A nanobody against an ATP-binding protein from Opitutaceae

The target was an ATP-binding protein from the bacterial family Opitutaceae, possibly a single domain of it.

Target sequence: MNGVPLQLHEAILGQTGSGKSHLAKHKASHLKASGIGVLVLHMDIEPWPLACHSWQTDDPAEFLRMFWAARNCACFMELADAEVDKYDLGFHRCFTKGRHFGHRCFFVSQRAAQVHPAIRENCTSLALFSVQADPAKLWSKEFNDPVLLKAASLPPHCFYYKTNRYTPARLLKLSA

Starting nanobody: EVQLVESGGGLVQAGGSLRLSCVASGIISSKSNIAWYRQPPGNERDWVATIGEDRTAYADSVKGRFTVSRDNAKNTLYLQMNSLEPEDTATYYCWDMSRNIWGQGTLVTVSS

The predicted pose of the binder on its target:
Amino acid sequence: MNGVPLQLHEAILGQTGSGKSHLAKHKASHLKASGIGVLVLHMDIEPWPLACHSWQTDDPAEFLRMFWAARNCACFMELADAEVDKYDLGFHRCFTKGRHFGHRCFFVSQRAAQVHPAIRENCTSLALFSVQADPAKLWSKEFNDPVLLKAASLPPHCFYYKTNRYTPARLLKLSA
Amino acid sequence: EVQLVESGGGLVQAGGSLRLSCVASGIISSKSNIAWYRQPPGNERDWVATIGEDRTAYADSVKGRFTVSRDNAKNTLYLQMNSLEPEDTATYYCWDMSRNIWGQGTLVTVSS
């Protein structure tokens, strides 16, 4: 019991066009194929492919209702840029309390500097695509890993990945 | 409880046009994103188009040929399909993205 991580949450962060959504969809499709329920909040007009989810909504309130009603799901929260700044809807509670419901949470955002502190503190893994220097410093400090500073110089589709806070970031590249 | 019902499907010759309707049995907000999908025989459902409050989006395969619109007073979404080709043959579904509710589908067959 005490050796099992209670927080399996992940942040997937990067500027528009960096590849963050591709990685999120790839992870989601793998989880669904393995038989795990996949809940998606995607606040844009083009939906995620059906192969990537069990249930999807573009409505934050509807997502939260499903999140708290369901059990043992992988839950992807991909918010539009402006919505990260506007919402105090309690999404941070998905990351502080969702483990009691058996959920694994994935926060997908291009606003890496403006991620709620409770979300940052409760992510055990990180995929950091290209970001500006200030967000790179923030996440380098949060995960105590100076390699993450180099995310400010990443080309598209490259990212630093940390499976936990203790092992060094690895440079990876998306490809088919 | 909201139910979605598609209609307007049928047999049409290549190059022809057809207009599909999706009628909701309950109130659908003008701010809801509603999508059209299609399922060709023996294949998975593919996204076709979405209409939101102020925006529309189309799959590349239908851009310039299909137009989505809505009449909020009638709780009805329309898909105008022009320049139809045999590969457009499919069962067409509407989907309420906010409530995750699907219609039953309407069959469109395009003959050469």

The site comprised a loop from target Asp44 to Trp48, helical Leu50 and Glu62, and a strand from Trp55 to Thr57 leading into Asp58 and Asp59. It mixed acidic side chains with nonpolar surface and accessible backbone. Numbering ran sequentially along each chain, with no antibody scheme. All structures and binding effects were model predictions, so experiments might show something different.

At the start, the binder's CDR2 met target Asp44 and Ile45, its CDR1 reached Asp58, and its CDR3 ran along the strand, while framework residues covered Glu46, Pro47 and Leu50. This design served as the first running best, the reference for each new candidate.

The first candidate carried p.Glu53Pro in the binder's CDR2, and computed binding went down. Neither glutamate nor proline made a lasting contact with the target. Proline restricts the backbone and may have altered the loop, but the contacts offered no explanation.

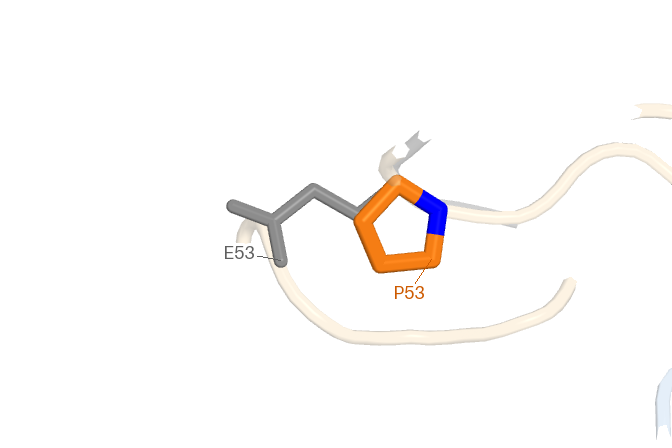
The p.Glu53Pro substitution, with no target residue near enough to draw; close-ups show old side chains in gray, new ones in orange and target residues in blue. Here and below, any dashes link polar atoms that lie close in one sampled model; the discussion ignores those that don't recur across predictions.

Also in CDR2, p.Arg55Phe was predicted to diminish binding greatly. The arginine had formed a salt bridge with target Asp44 while lying against Ile45. With phenylalanine, the nanobody could not be placed reliably. An aromatic ring might suit Ile45, but it cannot pair with a carboxylate, so the missing charge was a likely cause.

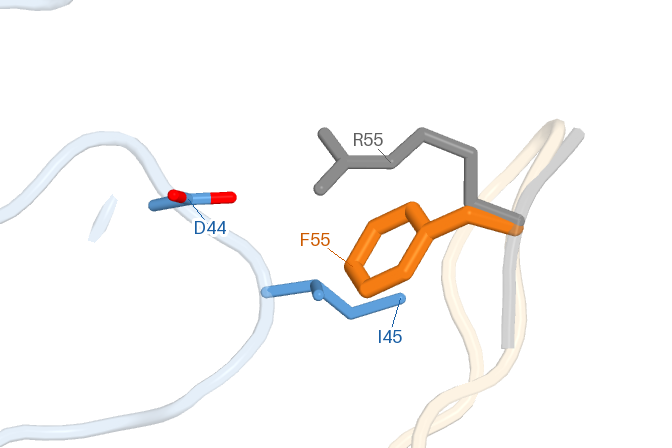
The p.Arg55Phe substitution, overlaid on the earlier pose, with target Asp44 and Ile45.

Combining p.Ile51Ser and p.Ala57Ser in CDR2 gave a much poorer predicted binder. Binder Ile51 had grazed target Ile45 and Ala57 had rested against it, whereas the double serine variant had no dependable binding position. Polar groups may have suited this greasy patch badly, or losing Ile51 may have loosened the nanobody's own core. The two effects could not be separated.

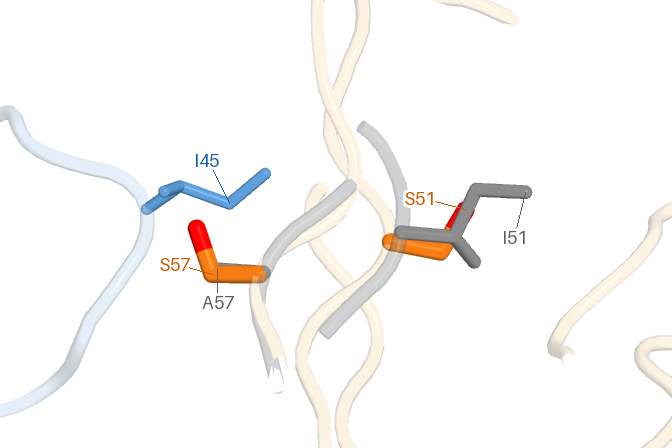
The p.Ile51Ser and p.Ala57Ser substitutions, overlaid on the earlier pose, with target Ile45.

In CDR3, p.Asn100Phe was computed to be strongly unfavorable. Binder Asn100 had lain against Trp55 on the target strand. Two aromatic rings can stack well, yet this complex was too uncertain to assign contacts. The position perhaps needed something smaller or more polar.

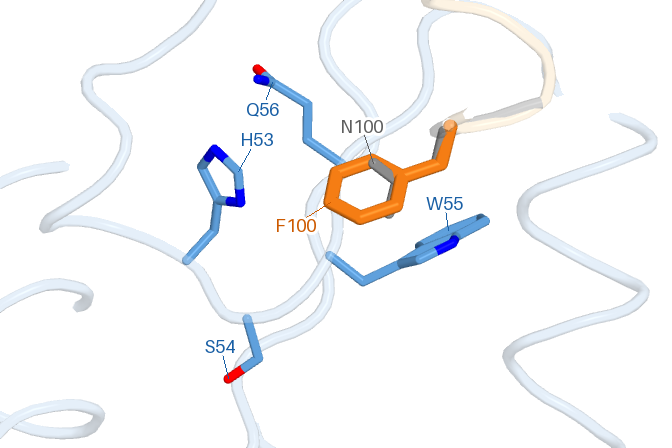
The p.Asn100Phe substitution with target His53, Ser54, Trp55 and Gln56.

With p.Asn100Val, predicted binding was also sharply reduced. The asparagine's contact with target Trp55 again gave way to an uncertain placement. Valine is small, so bulk alone could not account for both results. Both replacements lacked the amide, which suggested a role for its hydrogen bonding.

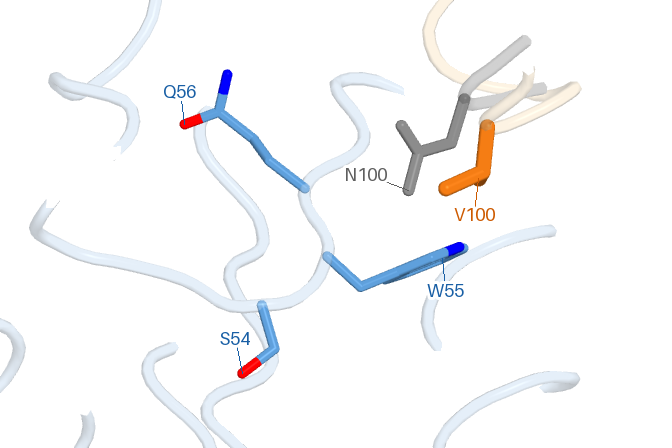
The p.Asn100Val substitution, overlaid on the earlier pose, with target Ser54, Trp55 and Gln56.

The next candidate paired p.Ile28Asp in CDR1 with p.Glu53Pro in CDR2, and predicted binding was improved. Neither position touched the target steadily before or after, so the contacts left the gain unexplained. Because the proline alone had been unfavorable, the comparison pointed to Asp28, either by itself or in concert with Pro53. Both substitutions entered the running best.

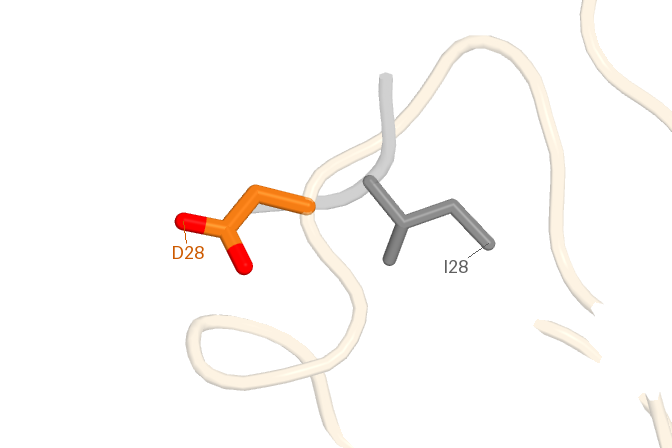
The p.Ile28Asp substitution, with no target residue near enough to draw.

On that background, p.Ala57Lys in CDR2 was predicted to boost binding. Alanine now only brushed target Ile45, whereas lysine lay along Ile45 and Glu46 and formed a salt bridge with Glu46. Its hydrocarbon stem and charged tip plausibly suited a spot where nonpolar and acidic residues sat side by side. Lys57 was carried forward.

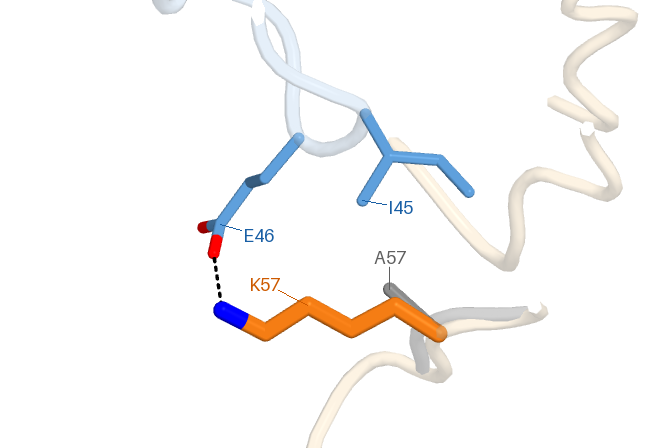
The p.Ala57Lys substitution with target Ile45 and Glu46.

At the same position, p.Lys57Ile sent computed binding steeply down. The lysine's contacts with target Ile45 and Glu46 gave way to a complex that could not be modelled with confidence. Lost charge was probably only part of the reason, since uncharged alanine had supported a defined interface. Isoleucine branches close to the backbone and may have fitted poorly.

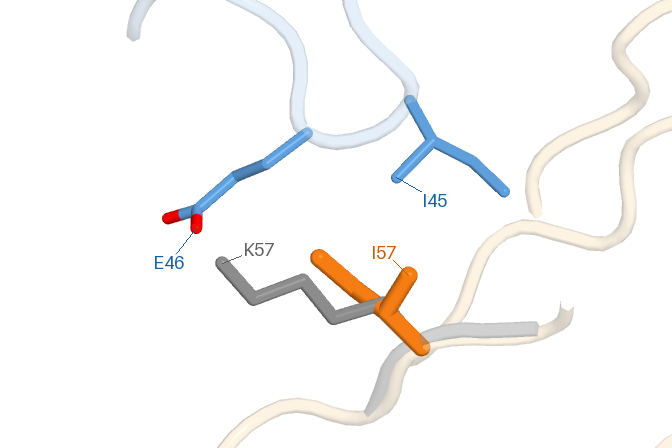
The p.Lys57Ile substitution, overlaid on the earlier pose, with target Ile45 and Glu46.

Together, p.Asn33Lys in CDR1 and p.Trp95Ser in CDR3 reduced predicted binding. Where binder Asn33 had hydrogen-bonded to target Asp58, lysine made a salt bridge and also bonded to the backbone of Met43. Serine, however, gave up the tryptophan's contacts with target Pro47 and Gln56. Binder Lys57 also lay less closely against Glu46, and Met97 no longer rested on Asp58. The lost aromatic surface may have outweighed the new polar bonds, although neither substitution was tested alone.

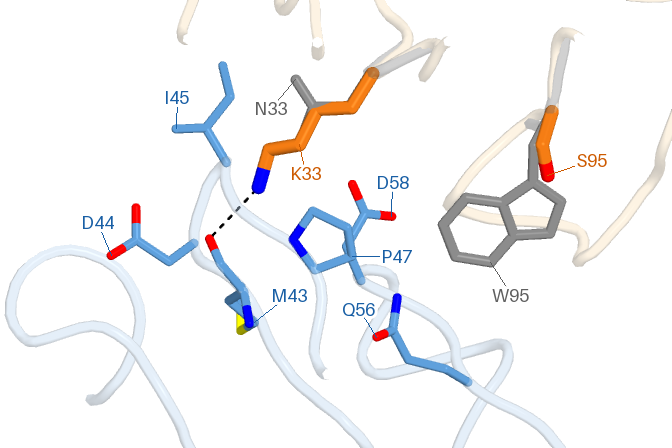
The p.Asn33Lys and p.Trp95Ser substitutions with target residues including Met43, Pro47, Gln56 and Asp58.

The CDR2 substitution p.Arg55Lys left predicted binding essentially unchanged. Like arginine, lysine formed a salt bridge with target Asp44 and leaned on Ile45. Set beside the phenylalanine result, this suggested that a positive charge on a flexible stem mattered more than its exact chemical form. The running best kept Arg55.

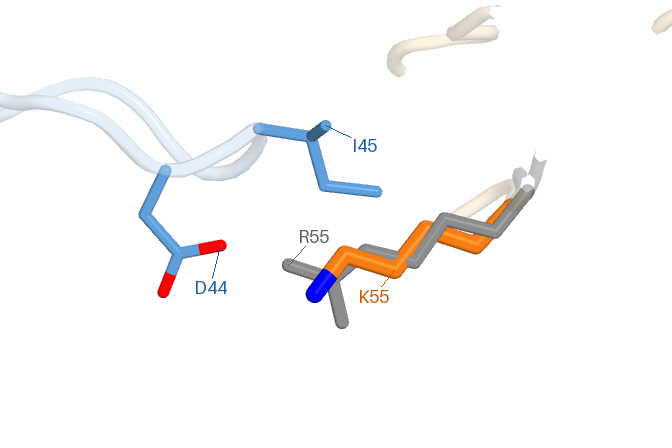
The p.Arg55Lys substitution with target Asp44 and Ile45.

A candidate with p.Arg99Leu in CDR3 was a poorer predicted binder. The arginine had no persistent partner on the target, and leucine made only glancing contact with Glu62. Removing a positive charge near an acidic surface might have cost some longer-range attraction, but direct contacts did not account for the decline.

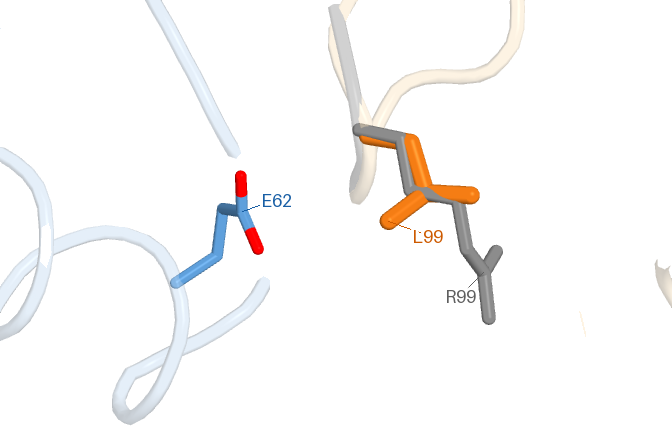
The p.Arg99Leu substitution with target Glu62.

After p.Ile51Met in CDR2, computed binding stayed about level. Isoleucine's faint contact with target Ile45 disappeared, and methionine added none. That contact therefore seemed dispensable, at least when the binder side chain remained large and hydrophobic. Ile51 was retained.

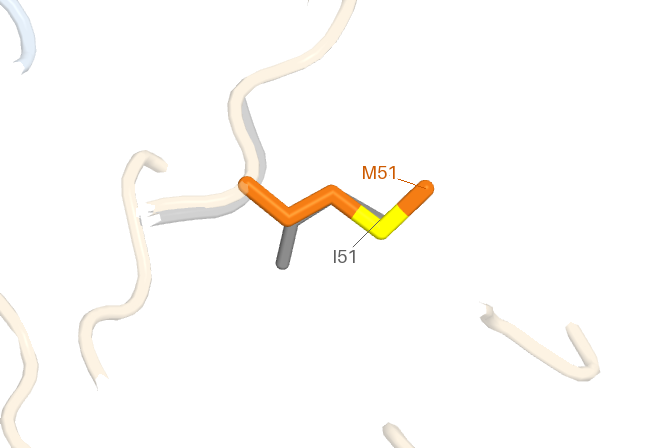
The p.Ile51Met substitution, with no target residue near enough to draw.

Introducing p.Asn33Gly in CDR1 along with p.Ser98Gly in CDR3 was predicted to diminish binding severely. Gly33 still bonded to target Asp58, now through its backbone, and Gly98 kept the serine's backbone hydrogen bonds to Thr57 and Asp58. Elsewhere, binder Lys57 lost its close fit against Glu46. These modest differences hardly explained so large a drop. The glycines may have made the loops too flexible, though neither could be singled out.

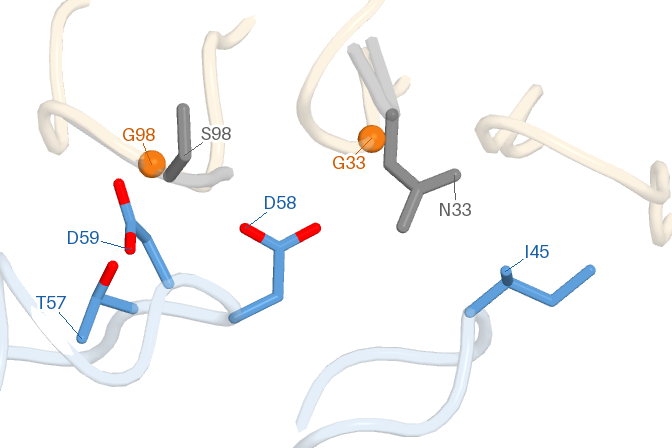
The p.Asn33Gly and p.Ser98Gly substitutions with target Ile45, Thr57, Asp58 and Asp59.

With p.Ser98Lys in CDR3, computed binding went up. The backbone hydrogen bonds to target Thr57 and Asp58 persisted, and the longer side chain now lay against Asp59 and Glu62. No salt bridge was seen, so the gain probably came from added contact surface and a general attraction to this acidic corner. Lys98 joined the running best.

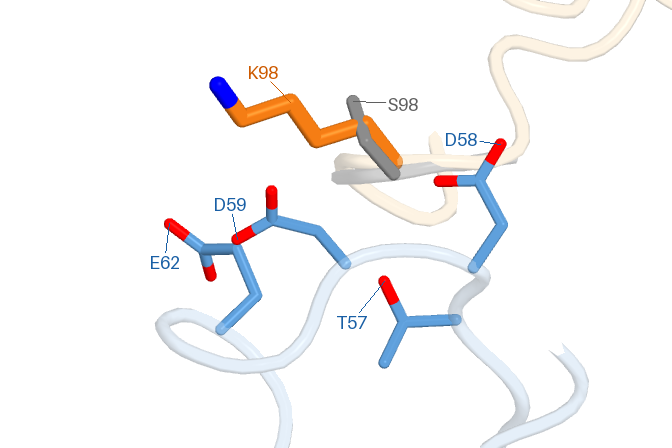
The p.Ser98Lys substitution with target Thr57, Asp58, Asp59 and Glu62.

Nearby, p.Asn100Asp was computed to be unfavorable. In the running best, binder Asn100 both touched target Trp55 and hydrogen-bonded to the backbone of Gln56. Aspartate kept only the Trp55 contact. The backbone bonds from binder Met97 to Thr57 and from Lys98 to Asp58 were also lost, although framework Arg45 gained contact with target Leu50. Aspartate resembles asparagine in shape but lacks its side-chain hydrogen bond donor, as did phenylalanine and valine. That donor may have helped hold CDR3 against the strand.

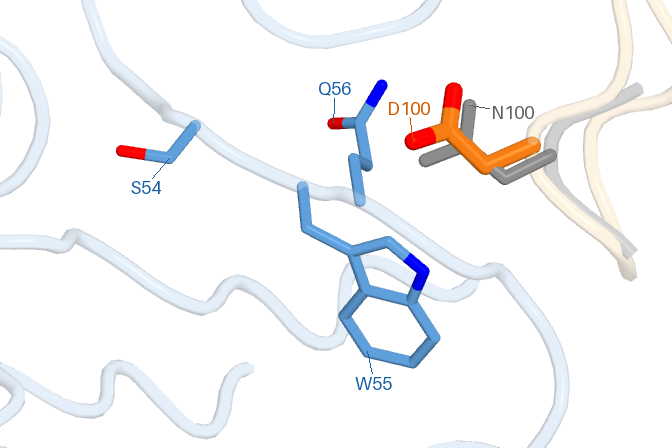
The p.Asn100Asp substitution with target Ser54, Trp55 and Gln56.

For p.Met97Phe in CDR3, predicted binding was about the same. Methionine had touched target Ile45, Pro47 and Asp58 and made a backbone bond to Thr57. The ring kept Pro47 and Asp58 and pressed against Gln56 and Thr57, but gave up Ile45 and that bond. Binder Lys98 lost its bond to Asp58 and Asn100 its bond to Gln56, while Arg45 reached Leu50. New packing apparently offset the lost hydrogen bonds, and Met97 stayed.

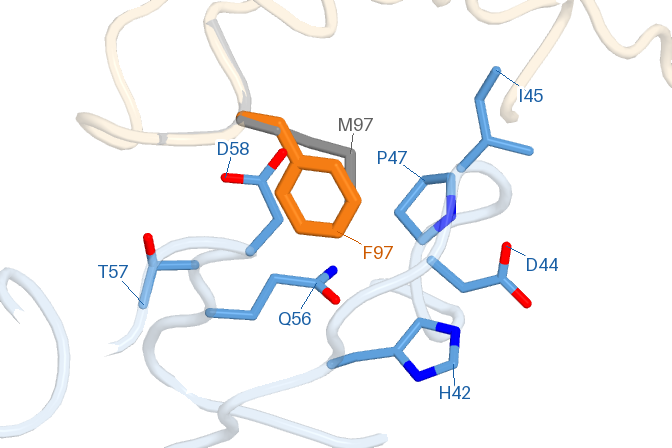
The p.Met97Phe substitution with target residues including Ile45, Pro47, Gln56, Thr57 and Asp58.

Reverting CDR2 with p.Lys57Ala produced no clear change in computed binding. The salt bridge and packing with target Glu46 vanished, leaving only a light touch on Ile45. Lysine's earlier advantage thus did not recur with Lys98 present. The contacts did not show why, and the value of that salt bridge remained uncertain. The running best kept Lys57.

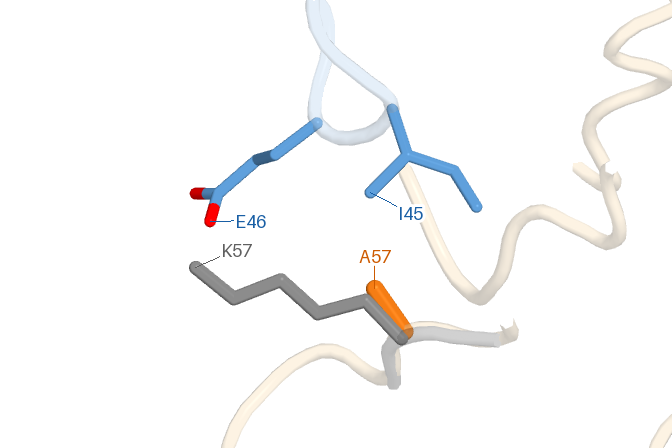
The p.Lys57Ala substitution with target Ile45 and Glu46.

Pairing p.Lys57Arg in CDR2 with p.Lys98Ser in CDR3 gave a poorer predicted binder. Arginine preserved the Ile45 contact and the salt bridge to target Glu46, though it lay less closely against that residue. Serine kept the backbone bond to Thr57 but lost the one to Asp58, along with the contacts to Asp59 and Glu62. Binder Arg45 gained contact with Leu50. Undoing the favorable Lys98 could have explained the decline, but the arginine's share was not isolated.

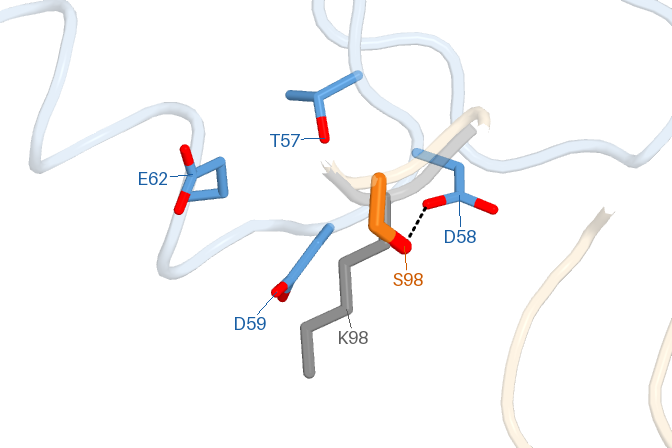
The p.Lys98Ser substitution with target Thr57, Asp58, Asp59 and Glu62.

The best design overall carried p.Ile28Asp, p.Glu53Pro, p.Ala57Lys and p.Ser98Lys. It was a far better predicted binder than the starting nanobody, with a confidently modelled interface.

Final nanobody: EVQLVESGGGLVQAGGSLRLSCVASGIDSSKSNIAWYRQPPGNERDWVATIGPDRTKYADSVKGRFTVSRDNAKNTLYLQMNSLEPEDTATYYCWDMKRNIWGQGTLVTVSS

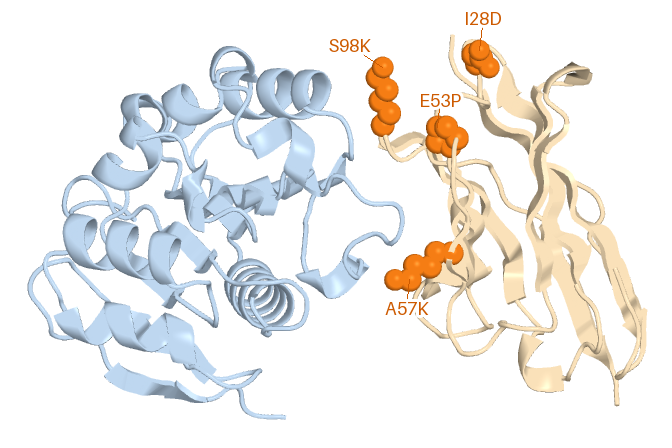
The whole final complex, with the target in pale blue, the binder in pale orange and side chains that differ from the start as orange spheres.

Taken together, the predictions favored long, positively charged side chains facing the target's acidic residues. Binder position 55 accepted arginine or lysine opposite Asp44, and Lys98 suited Asp59 and Glu62. Lys57 complemented Ile45 and Glu46, although alanine did about as well in the final background. Arg99 was preferred to leucine, and Asp28 with Pro53 helped for reasons the contacts did not reveal.

The modelled interface also rested on a nonpolar cover for target Pro47 and Leu50, supplied by binder Tyr37, Trp47, Trp95, Trp102 and Met97, the last replaceable by phenylalanine. Hydrogen bonds ran from binder Thr50 to the Ile45 backbone, from Asn33 to Asp58, from the backbone of positions 97 and 98 to Thr57 and Asp58, and from Asn100 to the Gln56 backbone.

The predictions argued against phenylalanine at binder position 55, isoleucine at 57, and hydrophobic or acidic replacements for Asn100. They also disfavored, as pairs, serines at 51 and 57, glycines at 33 and 98, and Lys33 with Ser95. What they favored was a binder that covered the nonpolar patch, kept its hydrogen bonds along the strand and brought flexible positive charges to the acidic residues on either side.